# Fitting a minibinder to a basic, helical face of an integrase

The chemical problem at this site is how to pair charged and polar groups that water already satisfies well. The surface mixes arginines and lysines with serines and threonines, and offers little exposed hydrophobic area. It belongs to a site-specific integrase from Halorubraceae, possibly just one domain of the protein.

Target sequence: MELEPIDPETALELYIAEKEMELSKSTLRSHRSRLGHFIRWCDERDITNLNELTGRKLQEFRLWRRNDGDLCKVSVKTQIDTLRVFIRWLGPSTL

Starting minibinder, 92 residues: SKLIEEAIEALNDDYAEYYELAKEEMNDEKQIKILTEFYKKLSSLIESGNFSEDAFLKVFEEVSEETSDKEFRAFLKDMLNEFLDFLKDILQ

Here is the predicted structure of the unmutated complex.
């Protein structure tokens, strides 16, 4: 797995800056909120570089996020879909 | 004001997204009506210059009493929480 070594907060700000020219204000606002919860989870799990992510850790995030926010099923799906877009942007095709 | 306009724009965008999600995933006329009522009450608070989280939570509690569906209550709360995340960003 060959994600670049980048800290989660820096990666998010680069993602937002790059997508600002492609996505509507509404979509960026939603992505920032949803990805912010992922960044918070990374901090709680001491994930300091995104090259530490695995499919197993992403499943752990899914379970954590559902309980953390007491989210409805539709919202959990939306959170994960947004995270997949972000991870795809980082580069790996297998996560 | 500029802040009120920005907050209303954000709320309108959240409502549009959640309306489509509710229509696609729930397709329940009563629930969509409650969602729209929730949006209108939040919008009215913002238009009057009220950005109080306590006021928004009271509106959430009021509309939540119109349904016993826990998943739908969580859905309404999720929309509010995304909106509150944005408000924290623009109020600092």
């Amino acid at each position: 797995m060959e994600l670049e070594p980048i800290d989660p907060e820096t990666a998010l700000e680069l993602y937002i800056a790059e997508k600002e020219m492609e996505l509507s204000k509404s979509t960026l606002r939603s992505h920032r909120s949803r990805l912010g919860h992922f960044i918070r989870w990374c901090d709680e799990r001491d994930i300091t570089n995104l090259n530490e992510l695995t499919g197993r850790k992403l499943q752990e995030f899914r379970l954590w996020r559902r309980n953390d926010g007491d989210l409805c099923k539709v919202s959990v799906k939306t959170q994960i879909d947004t995270l997949r877009v972000f991870i795809r942007w980082l580069g790996p095709s297998t996560l | 004001s500029k802040l009120i306009e920005e907050a209303i724009e954000a709320l309108n965008d959240d409502y549009a997204e959640y309306y489509e999600l509710a229509k696609e995933e729930m397709n329940d006329e009563k629930q969509i009506k409650i969602l729209t009522e929730f949006y209108k009450k939040l919008s009215s608070l913002i238009e009057s210059g009220n950005f109080s989280e306590d006021a928004f939570l009271k509106v959430f509690e009021e509309v939540s009493e119109e349904t016993s569906d826990k998943e739908f209550r969580a859905f309404l709360k999720d929309m509010l929480n995304e909106f509150l995340d944005f408000l924290k960003d623009i109020l600092q």

Every structure and binding effect here comes from computation, and none is measured. Each round modifies the incumbent, meaning the best design so far, and is judged against it. Target residues are always labelled as such; all others are the binder's, which docks through helices 1 and 4.

## Helix 1 along the target's helices

Round 1 combines p.Asp13Lys and p.Leu21Phe. Asp13 lies against target Ser26 and forms a salt bridge with target Arg29, while Leu21 rests on target Val74. Once both substitutions are in the sequence, predicted affinity is lower, and the variant has no reliable pose. A lysine facing arginine could be repulsive, or the phenyl ring too bulky; the pair cannot tell us which.

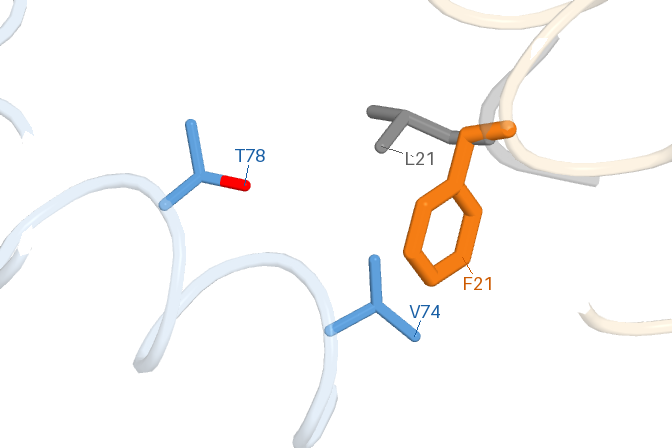
p.Leu21Phe overlaid on the earlier pose near target Val74 and Thr78, with the old side chain gray, the new one orange and target residues blue. The close-ups each come from a single predicted structure, whose polar contacts are dashed; some don't hold up in repeat predictions, and the text doesn't count them.

Round 2 shortens two acids with p.Glu9Asp and p.Glu25Asp. Glu9 grazes target Lys25, and Glu25 leans on target Val74. The predicted verdict is a greatly impaired binder, with no settled placement. Aspartate keeps the charge, so lost reach or weaker helix formation may be responsible.

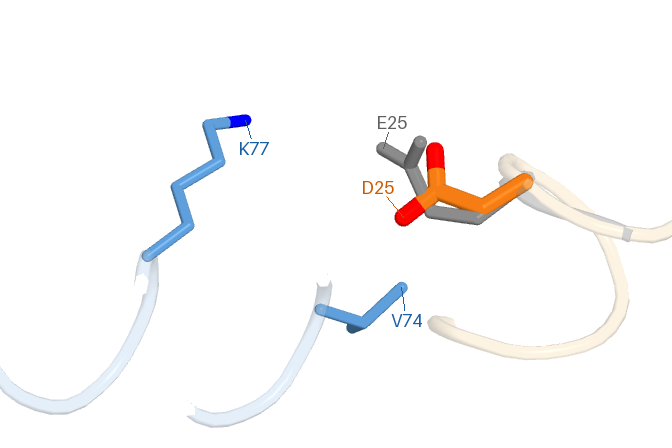
p.Glu25Asp overlaid on the earlier pose, beside target Val74 and Lys77.

## Helix 4, from the target loop to His37

Round 3 tries p.Glu71Asp. Glu71 contacts target Cys72 and hydrogen-bonds to the backbone of target Lys73. When you put aspartate here, modelled affinity falls and the docking becomes uncertain. The shorter side chain probably struggles to reach that backbone.

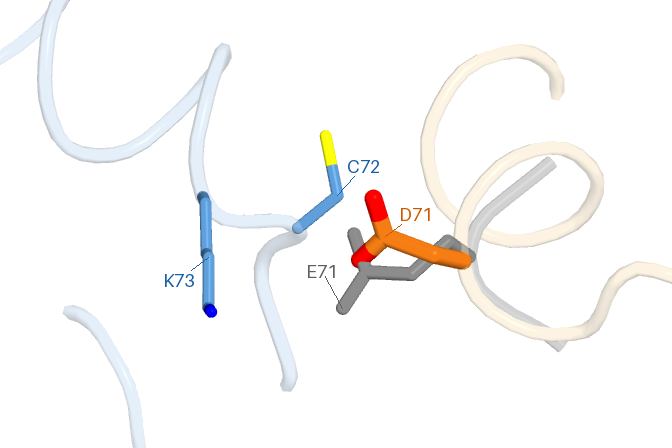
p.Glu71Asp with target Cys72 and Lys73.

Round 4 makes p.Phe75Leu, where the ring sits against target Cys72. Think of it as a large predicted downgrade, leaving no trustworthy complex. Leucine is still hydrophobic, which suggests that the ring's size and flat face matter, whether against the cysteine or within the binder.

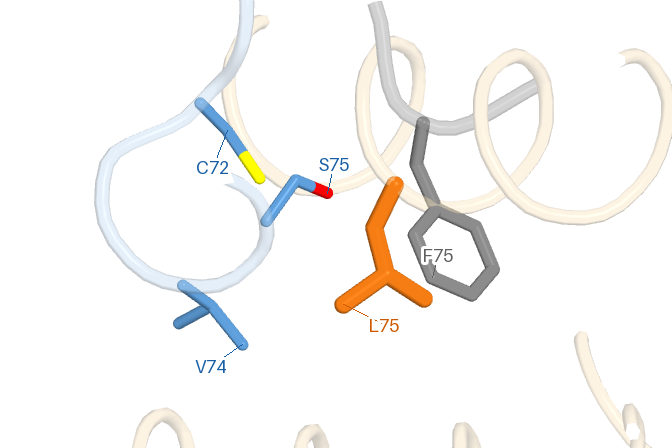
p.Phe75Leu with target Cys72, Val74 and Ser75.

Round 5 introduces p.Asp85Pro. Asp85 rests on target Ser33 and hydrogen-bonds to it and to target His37. The computed call on binding is unfavorable, and no clear pose emerges. Proline cannot make those bonds, which this incumbent may depend on.

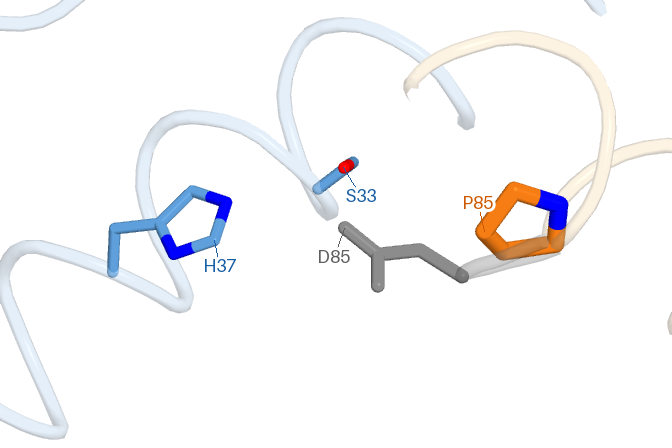
p.Asp85Pro with target Ser33 and His37.

## Helix 1 and the target's Val74 and arginines

Round 6 pairs p.Glu9Gln with p.Leu21Val, replacing the light touch on target Lys25 and the leucine on target Val74. With both in place, predicted affinity is about unchanged, and the incumbent stays. The binder shifts, bringing Gln9 onto target Ser26 and Val21 onto target Val74 and Lys77. Asp13 bonds to target Thr27, Asp14 pairs with target Arg34, and Tyr18 meets target Thr78. However, Asp13 leaves target Ser26 and Glu71 releases the loop, so gains and losses plausibly cancel.

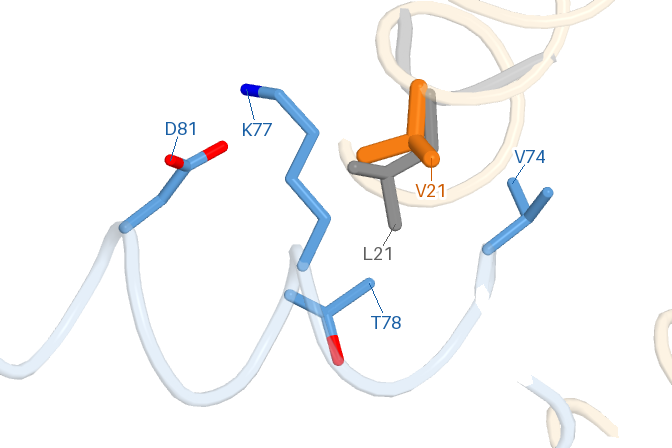
p.Leu21Val near target Val74, Lys77, Thr78 and Asp81, with the old binder overlaid on the new pose.

Round 7 tests p.Leu21Arg alone, at the same contact with target Val74. The verdict from modelling is an impaired binder whose placement is unresolved. A long cation seems a poor partner for valine, especially near target Lys77.

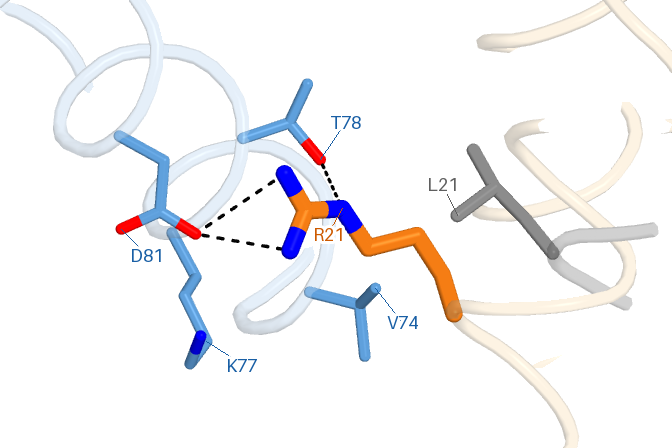
p.Leu21Arg with target Val74, Lys77, Thr78 and Asp81.

Round 8 applies p.Glu17Ser to the acid that pairs with target Arg34. When serine goes in, predicted affinity drops, and no dependable pose remains. Serine has neither the charge nor the length for that salt bridge, the likely cause.

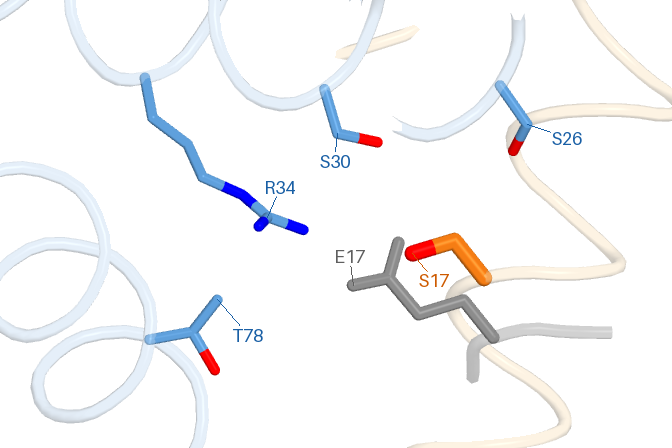
p.Glu17Ser with target Ser26, Ser30, Arg34 and Thr78.

Round 9 removes a hydroxyl through p.Tyr15Phe. Tyr15 has no consistent contact with the target. This counts as a major downgrade to predicted binding, with the docking left in doubt. Interface contacts do not explain it, though the hydroxyl might support the binder's own fold.

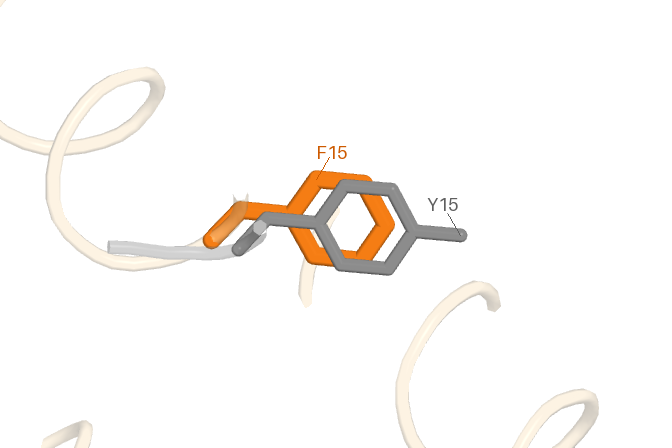
p.Tyr15Phe, with no target residue near enough to draw.

Round 10 places p.Glu25Leu where glutamate leans on target Val74. Evaluated for binding, it is predicted to be unfavorable, and it finds no convincing pose. Leucine might seem a natural partner for valine, but it gives up a charge that may complement nearby target Lys77.

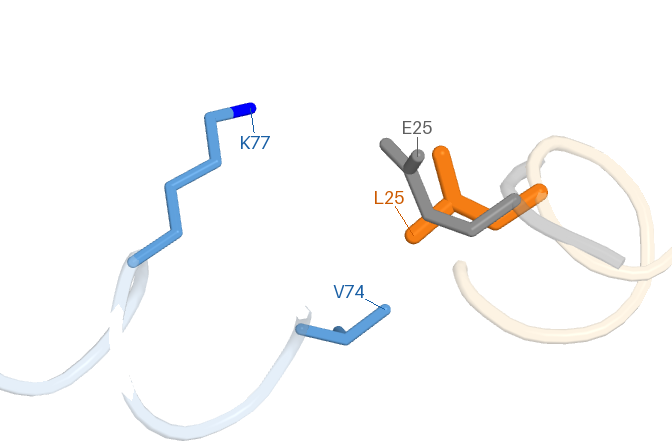
p.Glu25Leu overlaid on the earlier pose, beside target Val74 and Lys77.

Round 11 joins p.Asp13Asn and p.Glu82Tyr. Asp13 contacts target Ser26 and pairs with target Arg29; Glu82 lies along target Arg34 and pairs with it. Once these are in, expected affinity is lower, and the complex is poorly defined. Both remove an arginine's counter-charge, so either could be responsible.

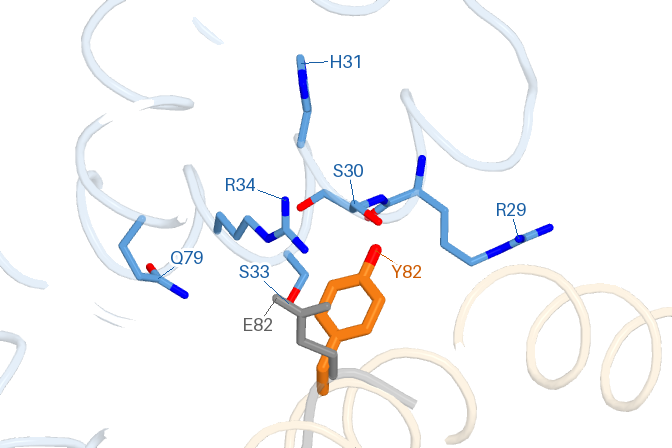
p.Glu82Tyr overlaid on the earlier pose, near target Arg29, Ser33, Arg34 and Gln79.

## Helix 4 and its polar neighbours

Round 12 makes p.Ala74His, where a methyl group touches target Cys72. The predicted verdict is a greatly improved binder, which becomes the incumbent. His74 lies against target Asp70 and Cys72 and hydrogen-bonds to the backbone of target Asp70. Imidazole probably suits this exposed loop because it offers both a flat surface and a polar bond.

Elsewhere, Glu6 pairs with target Lys25, and Tyr18 meets target Ser75 and Thr78. Leu21 leaves target Val74 and Glu71 lets go of the loop, so those contacts appear dispensable with histidine present.

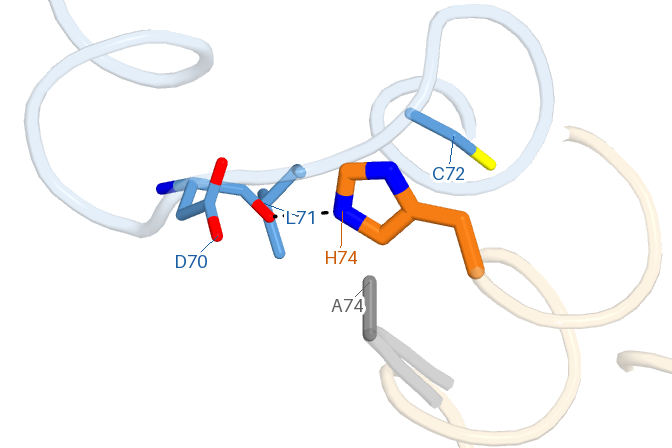
p.Ala74His with target Asp70, Leu71 and Cys72.

Round 13 combines p.Glu82Thr and p.Asp89Trp. In this incumbent, Glu82 pairs with target Arg34 and hydrogen-bonds to target Gln79, while Asp89 rests on and pairs with target Arg29. Put both in, and modelled affinity falls sharply, with no credible pose. As in round 11, stripping acids from the arginines is a plausible cause, though tryptophan's bulk may contribute.

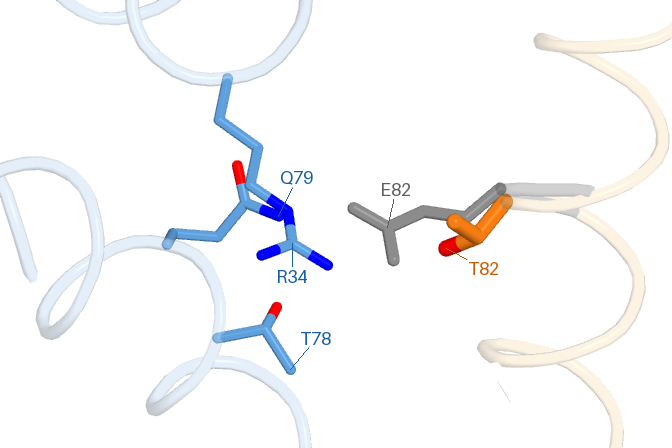
p.Glu82Thr overlaid on the earlier pose, with target Arg34, Thr78 and Gln79.

## Around target Ser26, Arg34 and Asp70

Round 14 brings p.Ala10Asp with p.Glu17Asp. Ala10 brushes target Ser26; Glu17 pairs with target Arg34 and rests on target Thr78. Think of the combination as a predicted downgrade. Asp10 still only skims the serine, and Asp17 keeps the salt bridge but loses the threonine. Also gone are Glu6's pairing with target Lys25, Glu82's bond to target Gln79 and Asp89's packing against target Arg29. The shorter acid at 17 may hold its arginine at the expense of the surrounding fit.

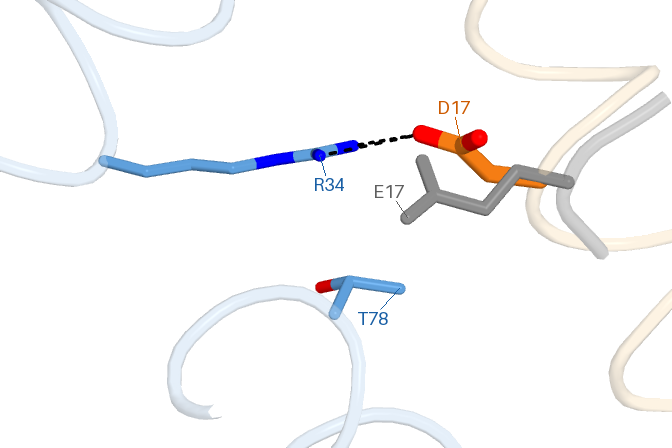
p.Glu17Asp with target Arg34 and Thr78.

Round 15 couples p.Ala10Asp with p.Met26Phe. Ala10 again just reaches target Ser26, and Met26 contacts target Val74. The computed call is favorable, and both substitutions carry forward. Asp10 now sits firmly against the serine and Phe26 covers the valine, although Tyr18 leaves target Ser75 and Asp89 leaves target Arg29. A rigid ring may cover valine better than flexible methionine, and an added acid suits a basic surface, but neither substitution is tested alone.

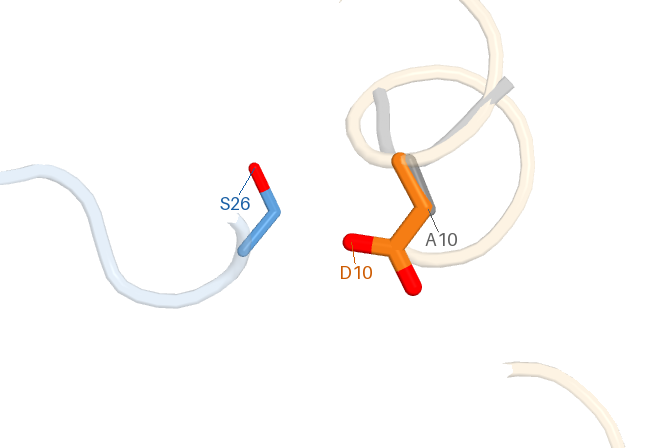
p.Ala10Asp with target Ser26.

Round 16 adds p.Asp14Leu and p.Lys77Arg, at positions with no persistent target contact in this incumbent. With the pair in the sequence, predicted affinity is higher, and this becomes the incumbent. Arg77 forms a salt bridge with target Asp70 and hydrogen-bonds to its backbone. Leu14 only grazes target Arg34, and Asp89 settles back against target Arg29. Guanidinium's ability to bond in several directions is an attractive explanation, but leucine could also help by stabilizing helix 1.

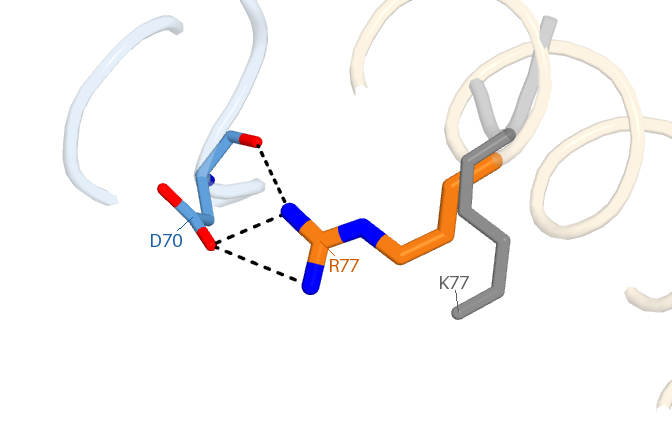
p.Lys77Arg with target Asp70.

## The rim of the interface

Round 17 tries p.Glu9Ser with p.Glu25Phe. Glu9 now lies on target Ser26, while Glu25 contacts target Val74 and pairs with target Lys77. The predicted verdict is a roughly equivalent binder, so the incumbent stays. Ser9 makes only slight contact with the serine, and Phe25 lies across both valine and lysine. The ring's broad surface may repay the lost salt bridge, as leucine apparently could not in the earlier background.

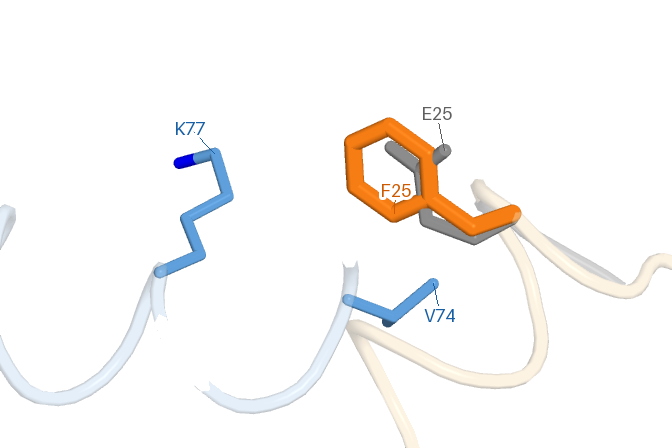
p.Glu25Phe with target Val74 and Lys77.

Round 18 revisits p.Asp85Pro, with Asp85 now only skimming target Ser33 and His37. When you put proline in this time, modelled affinity holds about level, and the incumbent is kept. Pro85 makes no lasting contact. Asp10 and Phe86 gain contact with target Arg29, while Asp89 loses it and Asp10 drops its hydrogen bond to target Ser26. The contrast with round 5 probably arises because Asp85's hydrogen bonds are already gone and the loop is better held.

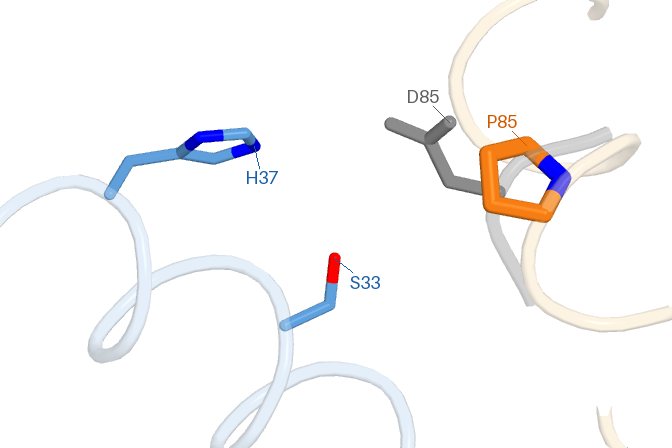
p.Asp85Pro with target Ser33 and His37.

Round 19 reverses a charge with p.Glu20Lys; Glu20 has no regular target partner. Think of it as roughly neutral for predicted binding, and it is not adopted. Lys20 also stays clear of the target, so its charge presumably matters little.

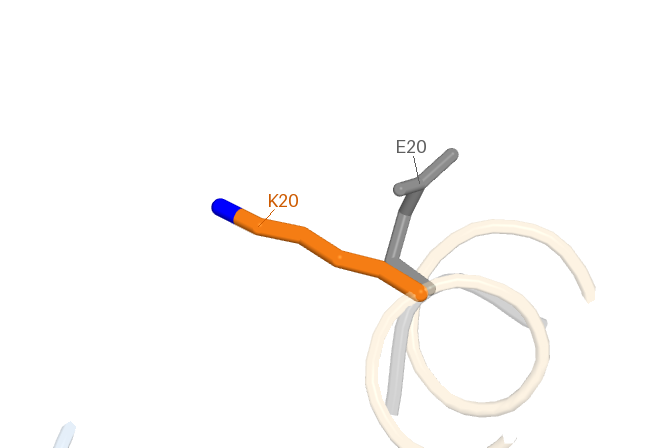
p.Glu20Lys, with no target residue within drawing range.

## What this surface asks of a binder

The best design is the round 16 incumbent, carrying p.Ala10Asp, p.Asp14Leu, p.Met26Phe, p.Ala74His and p.Lys77Arg. It is predicted to bind far better than the start, with a confidently modelled interface.

Final sequence: SKLIEEAIEDLNDLYAEYYELAKEEFNDEKQIKILTEFYKKLSSLIESGNFSEDAFLKVFEEVSEETSDKEFRHFLRDMLNEFLDFLKDILQ

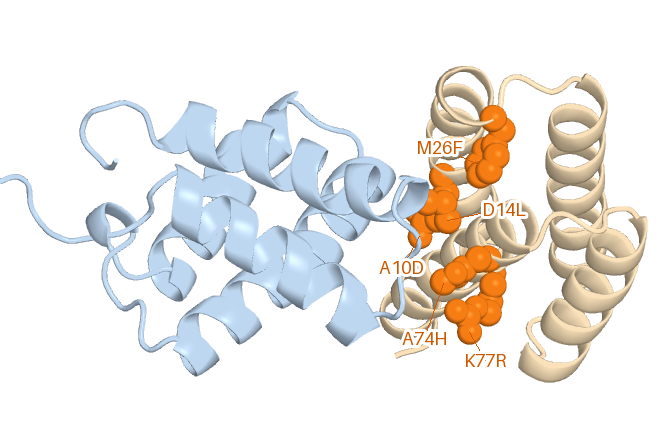
The final complex, with the target pale blue, the binder pale orange and side chains that differ from the start as orange spheres.

The predictions favor a close hold on the target loop from Asp70 to Cys72. Histidine at 74 is the clearest gain, joined by arginine at 77 for target Asp70 and phenylalanine at 75 for target Cys72 and Val74. Asp78, never varied, bonds to the backbone of target Cys72 and to target Ser75. Phe26 adds hydrophobic cover for target Val74.

Along the basic helix, the models favor acids: Glu6 and Asp10 for target Arg29, Asp10 and Asp13 for target Ser26, and full-length glutamates at 17 and 82 for target Arg34. Tyr18 rests on target Thr78, while Phe86, Asp89 and Ile90 cover the stretch from target Arg29 to Ser33.

They disfavor removing or shortening the acids that face the arginines, putting arginine at 21, shrinking Phe75 to leucine, or deleting the hydroxyl of Tyr15. Position 20 looks permissive, whereas tolerance at 25 and 85 appears only in the later background, so recheck such substitutions whenever the rest of the interface changes.